The target is a bacterial HD domain-containing protein, or possibly one domain of it. Its binding site is built mostly from loops, with some help from neighboring helices, and mixes hydrophobic side chains, charged groups and exposed backbone.

Target sequence: MTDNGIITPDLIRVIQQGYAINWNGIHGISHFQRVRENGLKLSGLTGANPSVVELFAFFHDSKRINDAGDPGHGSRAAEFVRKLNGSAFFLERDELELLAFACEHHTDGLTEGDITVQTCWDSDRLDLWRASIWPDRDRMCTEAARSEELIRWASSRIRLQSPG

The starting design is a three-helix minibinder of 75 residues: NVEDMSLEELLEEVREKKQAFEKYMEEHPGDIEGQSIYLYKFIEAHRNALERAMEEGDDELADKLFDEAYDFLGL

Modelled complex:
């Protein structure tokens, strides 16, 4: 996995400090890390901007207030991204707009857009098995993410939890 | 015992666990730990039904289960 250094311990601590639900839950740190890994693999195939893809992994669900339908969490994530740019991390203006857009709309079922935004969304959709939902190739944005082999690879890294 | 349950019974478990989770979130919006218990019970019931549908080759049902969880969990 390529590590470009943009996900720092300080960034993770800032995100964790504001995290409202279970950090070790279904949408928490393990999900962020798998989405990052998915995204870096995909970005090598799609040509997406890996800095945006990595940041999306940690920001997209960072402002959830519950583990079910939370319709505002994408907008709150986009706002959070804009607030922290220039302190916890740095992106150029065009990169920041891609990141904020990807976060804001990541649950809208969209498939069209900039290749970096598409790669962000696919990196998240490849982690659906965490919720017992097998990723649907017809809902993927990029040809790379429609690969059965890639879907199986992404899903194999998930450890399912029991309630009690 | 899941192995002894019919597909219809497994689907009823999904509906019951979804309703219980919805009710708990409505009644206890600040209890994240408690909500998590109900979340994972729903996920377990959904997985059991989905696996059975796939074992029986019922692709239409598997797609419906996918859509239900996808929409319900805001994914």
């Amino acid at each position: 996995m390529t590590d470009n250094g943009i996900i720092t311990p300080d960034l993770i601590r800032v995100i964790q400090q504001g995290y409202a639900i279970n950090w070790n839950g279904i949408h928490g740190i393990s999900h962020f890390q798998r989405v990052r890994e998915n995204g870096l693999k995909l970005s090598g195939l799609t040509g997406a901007n890996p800095s945006v893809v990595e940041l999306f992994a940690f920001f997209h669900d960072s402002k959830r207030i519950n583990d079910a339908g939370d319709p505002g969490h994408g907008s709150r994530a986009a706002e959070f991204v804009r607030k922290l740019n220039g302190s916890a991390f740095f992106l150029e203006r065009d990169e920041l707009e891609l990141l904020a857009f990807a976060c804001e709309h990541h649950t809208d079922g969209l498939t069209e857009g900039d290749i970096t935004v598409q790669t962000c969304w696919d990196s998240d959709r490849l982690d659906l098995w965490r919720a017992s939902i097998w990723p649907d190739r017809d809902r993927m944005c990029t040809e790379a993410a429609r690969s059965e082999e890639l879907i199986r690879w992404a899903s194999s890294r998930i450890r399912l939890q029991s309630p009690g | 015992n899941v192995e002894d349950m019919s597909l219809e019974e497994l689907l009823e478990e999904v509906r019951e666990k979804k309703q219980a989770f919805e009710k708990y979130m409505e009644e206890h919006p600040g209890d994240i730990e408690g909500q998590s218990i109900y979340l994972y019970k729903f996920i377990e019931a959904h997985r059991n039904a989905l696996e059975r549908a796939m074992e029986e080759g019922d692709d239409e049902l598997a797609d419906k289960l996918f859509d239900e969880a996808y929409d319900f969990l805001g994914l």

Every structure here, and every gain or loss in binding, is a computational prediction that no measurement has confirmed. Each variant is made from the best design so far, called the incumbent, and compared with it. Target residues are always identified as such, and all others belong to the binder.

What happens when I43K puts a lysine in the binder's second helix? Predicted binding is far weaker, and the starting design remains the incumbent. I43 rests against the small, nonpolar side chain of target A131, whereas the lysine variant cannot be placed on the target with confidence. There are thus no reliable new contacts to interpret, but a likely cause is the cost of burying a charge where a hydrocarbon fits.

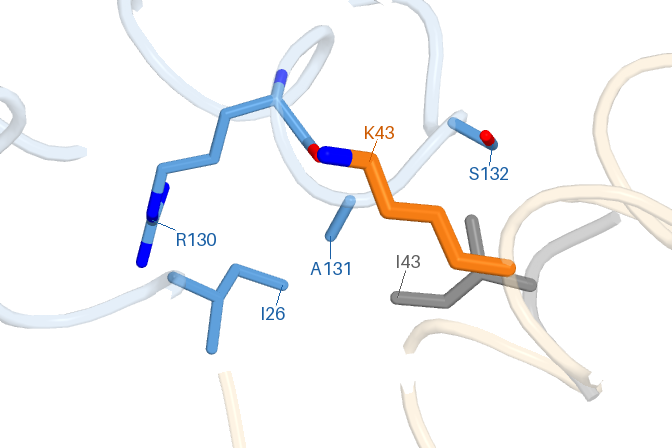
I43K is shown near target I26, R130, A131 and S132, with the old side chain in gray, the new one in orange and target residues in blue. Here and below, any dashes link polar atoms that lie close in one sampled model; some don't hold up in repeat predictions, and the text doesn't count them.

How does the design respond to F66Y, which adds a hydroxyl to a ring in the third helix? The modelled interface improves, and this variant becomes the incumbent. Like phenylalanine, tyrosine lies against target I133, D136 and R139, but it also hydrogen bonds to the backbone of target W134 and D136. Loops often leave backbone groups free to pair, and these bonds may account for the gain. It comes despite losses elsewhere: the Y40 hydrogen bond to the backbone of target I26, and the contacts of R47 with target L160 and A69 with target I133.

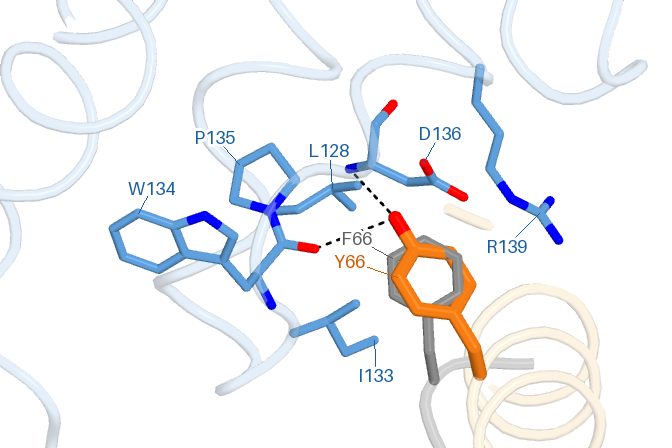
F66Y is shown with target I133, W134, D136 and R139.

What does Y40F do by removing a hydroxyl in the second helix? By the model, the variant is less likely to bind, so Y40 stays. Either ring touches target I26, Q161 and P163, but only tyrosine hydrogen bonds to target Q161. With the same neighbors retained, the missing bond is the simplest explanation.

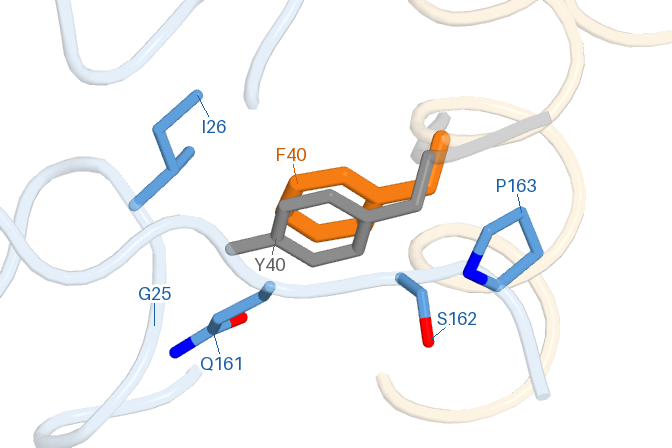
Y40F appears beside target I26, Q161 and P163.

Does L73I, an exchange of isomers at the end of the third helix, matter? The modelled interface deteriorates sharply, and the mutation is dropped. The backbone of L73 hydrogen bonds to target R64, while isoleucine loses that bond and touches target A131. G74 also loses its backbone bond to target R64, and L75 takes one up while gaining contact with target R125. Isoleucine branches close to the main chain, which may push the binder's tail into a less favorable arrangement.

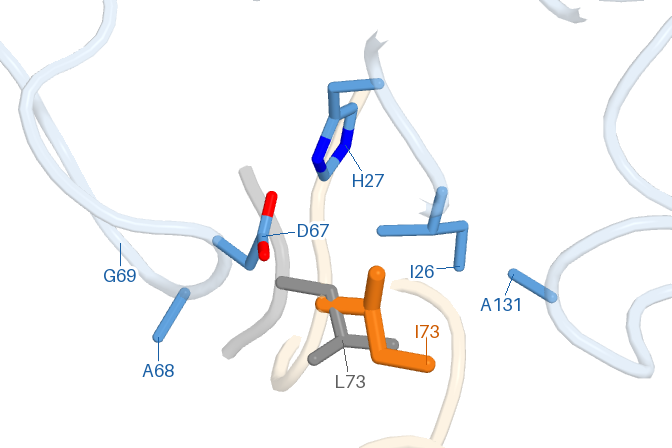
L73I is drawn among target I26, H27, D67, A68, G69 and A131.

What follows from E33L, which trades an acid for a hydrophobic residue early in the second helix? Predicted binding is weaker, so E33 is kept. The glutamate has no consistent partner on the target, and leucine only grazes the polar target N22. The contacts say little here, though leucine may be left unfavorably exposed to water.

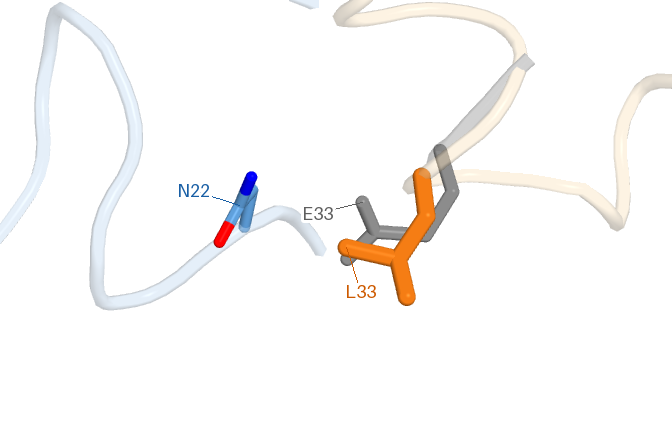
E33L is shown near target N22.

How does R47L, farther along the second helix, fare? The model makes this variant much less likely to bind, and the incumbent stands. Both arginine and leucine lie against target S132, while Y40 loses its contact with target I26 in the variant. These modest differences do not explain so large a drop. Possibly a long, charged side chain suits the surroundings of a serine better than a purely nonpolar one.

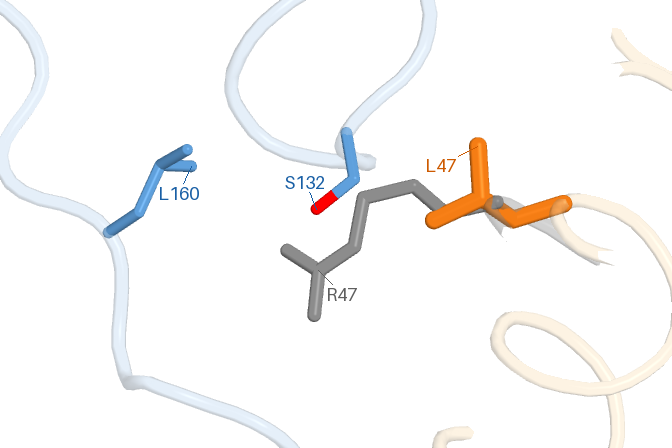
R47L appears with target S132 and L160.

What is the effect of M25F in the first helix? The modelled interface deteriorates, and methionine stays. M25 touches target A68, whereas phenylalanine meets target N66 instead. A bulky, rigid ring may fit poorly against this loop, although the change of partner alone does not establish why.

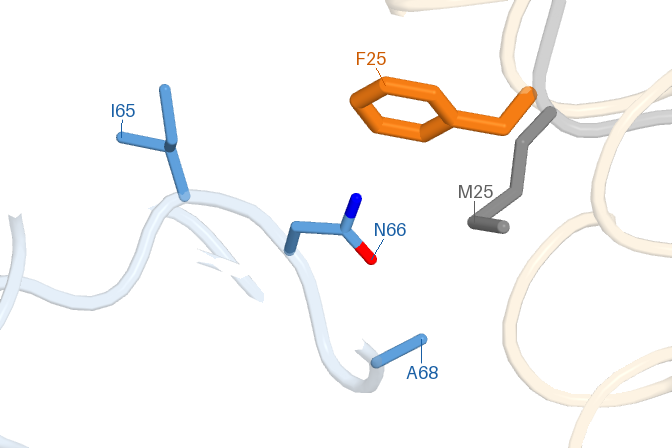
M25F is shown beside target I65, N66 and A68.

What if Y70D replaces a ring in the third helix with a short acid? Predicted binding is about the same, and the incumbent keeps Y70. Tyrosine leans on target L128, while aspartate makes no lasting contact, so this packing seems dispensable. Y40 again loses touch with target I26, which suggests that the same loss was not the main problem with R47L.

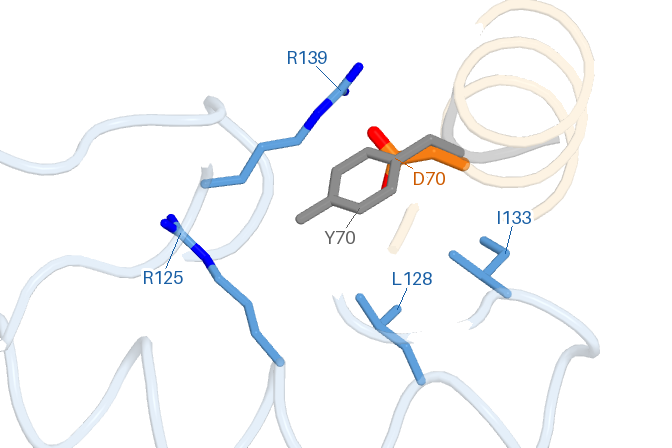
Y70D is drawn with target R125, L128, I133 and R139.

How does I43L in the second helix compare with the incumbent? The modelled interface holds level, and the mutation is not adopted. Leucine covers target A131 just as isoleucine does. Elsewhere, R47 gains contact with target W129 and Y40 parts from target I26. Together with I43K, this suggests that nonpolar character matters more at position 43 than exact branching.

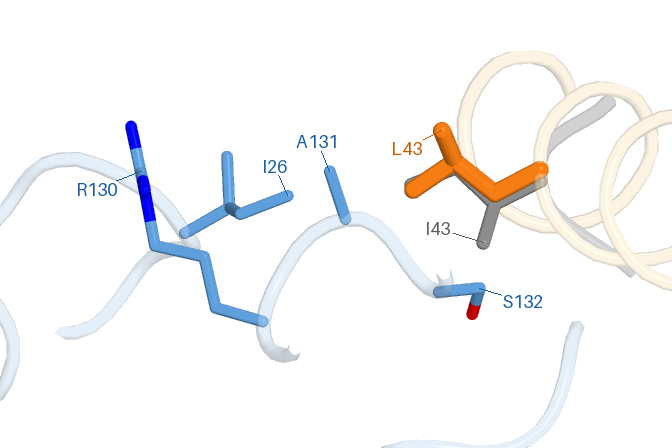
I43L appears near target I26, R130, A131 and S132.

What comes of S36E, which puts a longer, acidic side chain in the second helix? Predicted binding is stronger, and S36E joins F66Y in the incumbent. Serine scarcely reaches target N22, but glutamate lies against it and forms a hydrogen bond. A carboxylate is a good acceptor for an asparagine amide, and this pairing apparently outweighs any repulsion from the nearby negative charge of target D67.

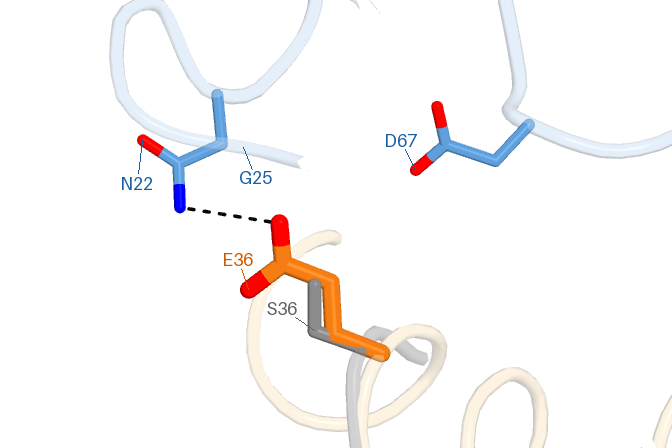
S36E is shown with target N22, G25 and D67.

What happens when E22V and M25I in the first helix arrive together with D71K in the third? The variant is more likely to bind, by the model, and all three mutations are carried forward. Position 22 has no persistent target contact before or after, and position 71 only brushes target G69 with either charge. M25, which by now touches target N66 and A68, gives way to an isoleucine that touches only the former.

Elsewhere, F21 gains contact with target D67, and D63 forms a salt bridge with target R139 while approaching the like charge of target D136. The binder may be settling a little differently, but no single mutation can take the credit. Evidently a design can advance without position 25 touching target A68, so ring bulk seems the better explanation for M25F.

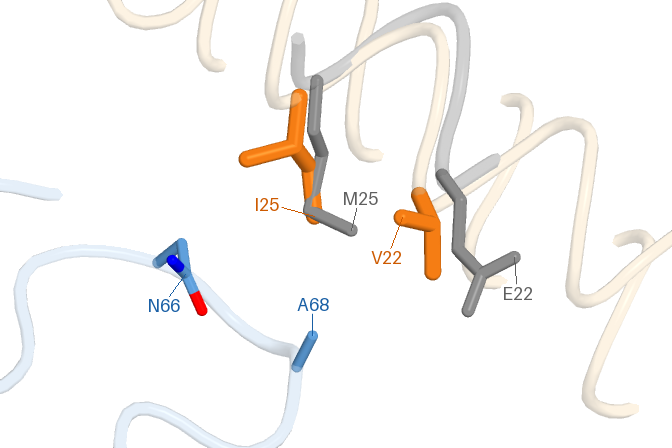
M25I and E22V are drawn with target N66 and A68.

What about L39V in the second helix, combined with D63E and F72R in the third? Predicted binding is far weaker, and none of them is kept. L39 spans target I26 and D67, but the shorter valine reaches only the aspartate. F72 makes a backbone-to-backbone hydrogen bond with target G69, whereas arginine merely skims target A68 and G69. E63 keeps the salt bridge to target R139, adds a backbone hydrogen bond to it and stays near target D136.

The changes spread as well. Y70 loses a bond to the backbone of target H106, L75 leaves target H27, and E36 moves away from target D67. Meanwhile R47 and L50 meet target I133, and Y66 bonds to the backbone of target W134. The losses at positions 39 and 72 are plausible causes, but their effects cannot be separated from each other or from D63E.

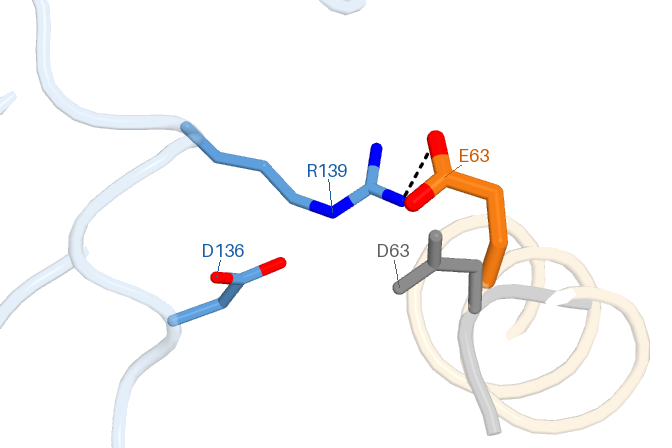
D63E is shown beside target D136 and R139.

What does E33P do near the start of the second helix? The model finds binding about as likely as before, and the incumbent is unchanged. Neither side chain engages the target consistently. Proline is often tolerated in the first turn of a helix, and it exposes less hydrophobic surface than leucine, which may be why it fares differently from E33L.

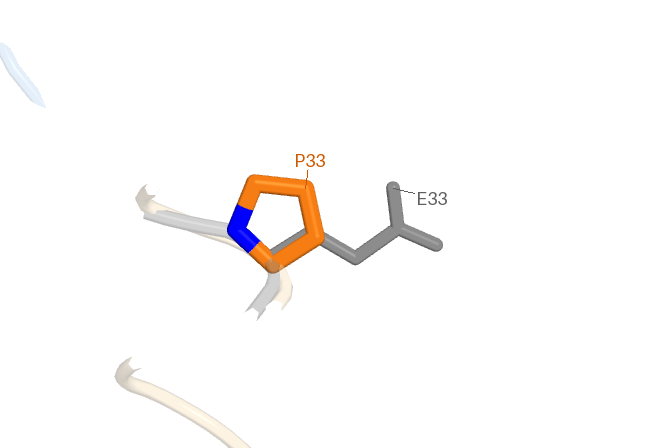
E33P is shown with no target residue close enough to draw.

How does R47N, a shorter and uncharged polar residue in the second helix, perform? The modelled interface deteriorates, so arginine remains. Asparagine replaces the packing against target S132 with a hydrogen bond, and Y66 bonds to the backbone of target W134 and D136. However, Y70 loses its bond to target H106, and L75 its contact with target H27. Since leucine also does worse here, arginine's length or charge probably supplies something that polarity alone cannot.

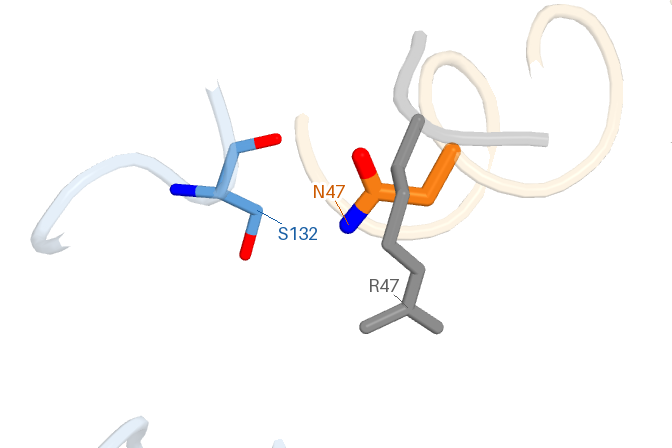
R47N appears next to target S132.

Does removing a charge from the first helix with E12Q change anything? Predicted binding is essentially unchanged, and E12 stays. Neither glutamate nor glutamine has a stable contact with the target, as expected for a position away from the interface.

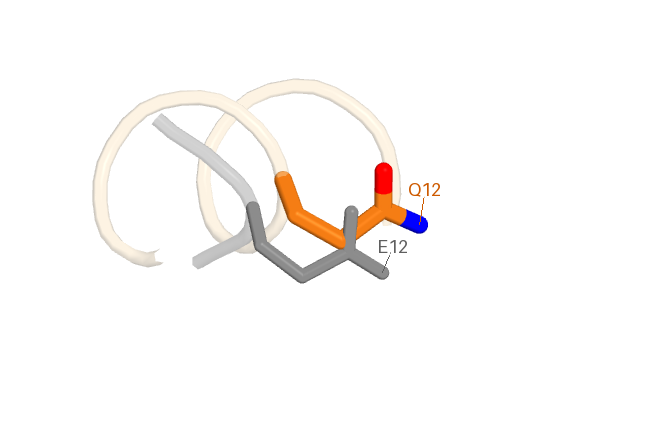
E12Q is shown without target residues, as none lies near enough.

What results from Y70V in the third helix? The modelled interface is neither better nor worse, and tyrosine is retained. In this incumbent, Y70 lies against target T107 and L128 and hydrogen bonds to target R125 and the backbone of target H106. Valine only grazes target L128 and I133, while Y66 gains a bond to the backbone of target D136. That gain might compensate, but Y70D is also neutral, so Y70 probably contributes less than its contacts suggest.

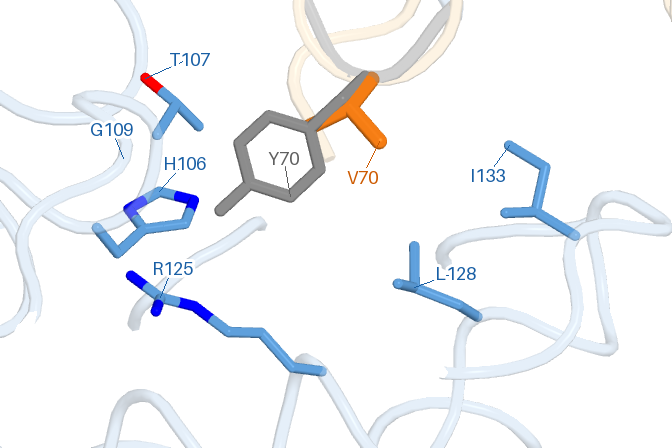
Y70V is drawn among target H106, T107, R125, L128 and I133.

What happens when Y66V shrinks the side chain one turn earlier in that helix? By the model, the variant is about equally likely to bind, and the incumbent stays. Y66 touches target L128, I133, D136 and R139, of which valine keeps only the isoleucine. Also lost are the D63 salt bridge to target R139, the Y70 bond to target H106 and the L75 contact with target H27.

The contacts do not explain this tolerance, and it tempers the reading of F66Y. The tyrosine's hydrogen bonds may have helped in that earlier setting, but they are absent from this incumbent, where covering target I133 may be enough.

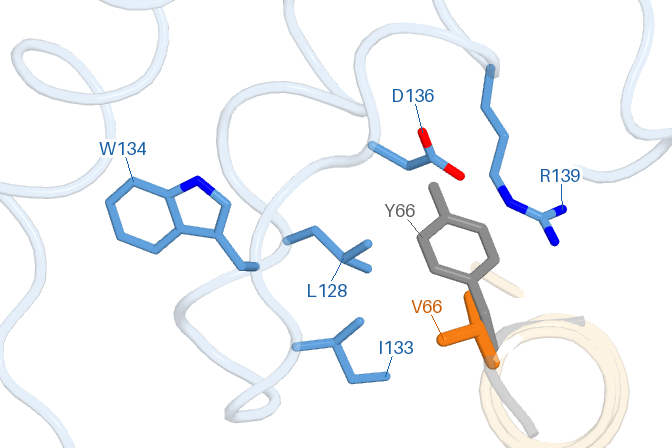
Y66V is shown with target L128, I133, W134, D136 and R139.

How does the end of the third helix take L73F? Predicted binding stays about level, so leucine is kept. Phenylalanine preserves the backbone bond to target R64 and adds contact with target A131. D63 gains a backbone bond to target R139, Y66 bonds to target W134 but leaves target L128, and Y70 switches its bond from target H106 to target D136.

Both L73F and L73I touch target A131 and cost G74 its bond to target R64. Only isoleucine breaks position 73's own backbone bond, which points to that bond, or the conformation behind it, as the important feature.

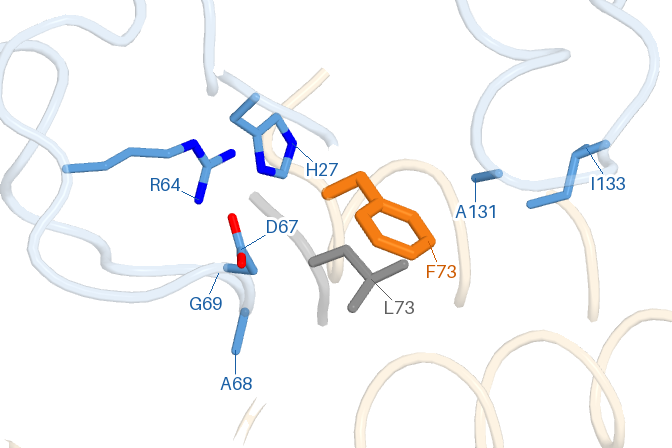
L73F appears with target H27, R64, G69, A131 and I133.

The best design overall carries E22V, M25I, S36E, F66Y and D71K. Its predicted binding is far stronger than that of the starting design, and its interface is modelled with confidence.

Final sequence: NVEDMSLEELLEEVREKKQAFVKYIEEHPGDIEGQEIYLYKFIEAHRNALERAMEEGDDELADKLYDEAYKFLGL

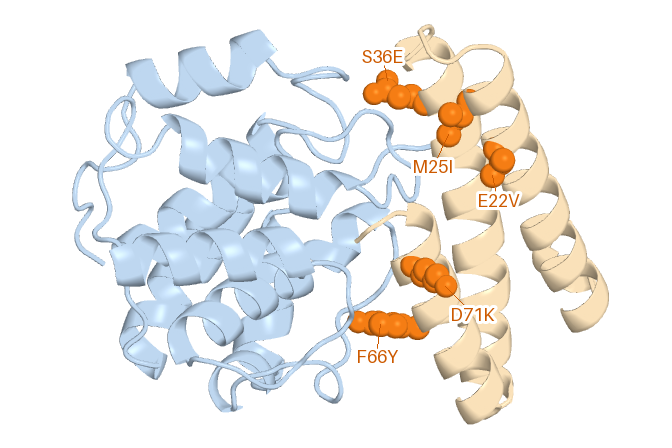
The whole final complex is shown with the target in pale blue, the binder in pale orange and the side chains that differ from the start as orange spheres.

Against this target, the predictions favor a second helix with a nonpolar center and polar residues on either side. Position 43 takes isoleucine or leucine against target A131, beside L39 on target I26 and D67. Around them, the preferred residues are glutamate at 36 to reach target N22, tyrosine at 40 by target Q161 and P163, and arginine at 47 by target S132.

The predictions also favor a binder tail whose backbone pairs with target R64 and G69, with leucine or phenylalanine at 73. Position 66 covers target I133, where tyrosine outdoes phenylalanine and valine later matches tyrosine. V22, I25 and K71 are supported only as a group. Position 70 is permissive despite its many contacts, and glutamine at 12 or proline at 33 makes little difference.

The changes to avoid, by the model, are lysine at 43, isoleucine at 73, leucine or asparagine at 47, phenylalanine at 25 or 40, leucine at 33, and the combination of L39V, D63E and F72R.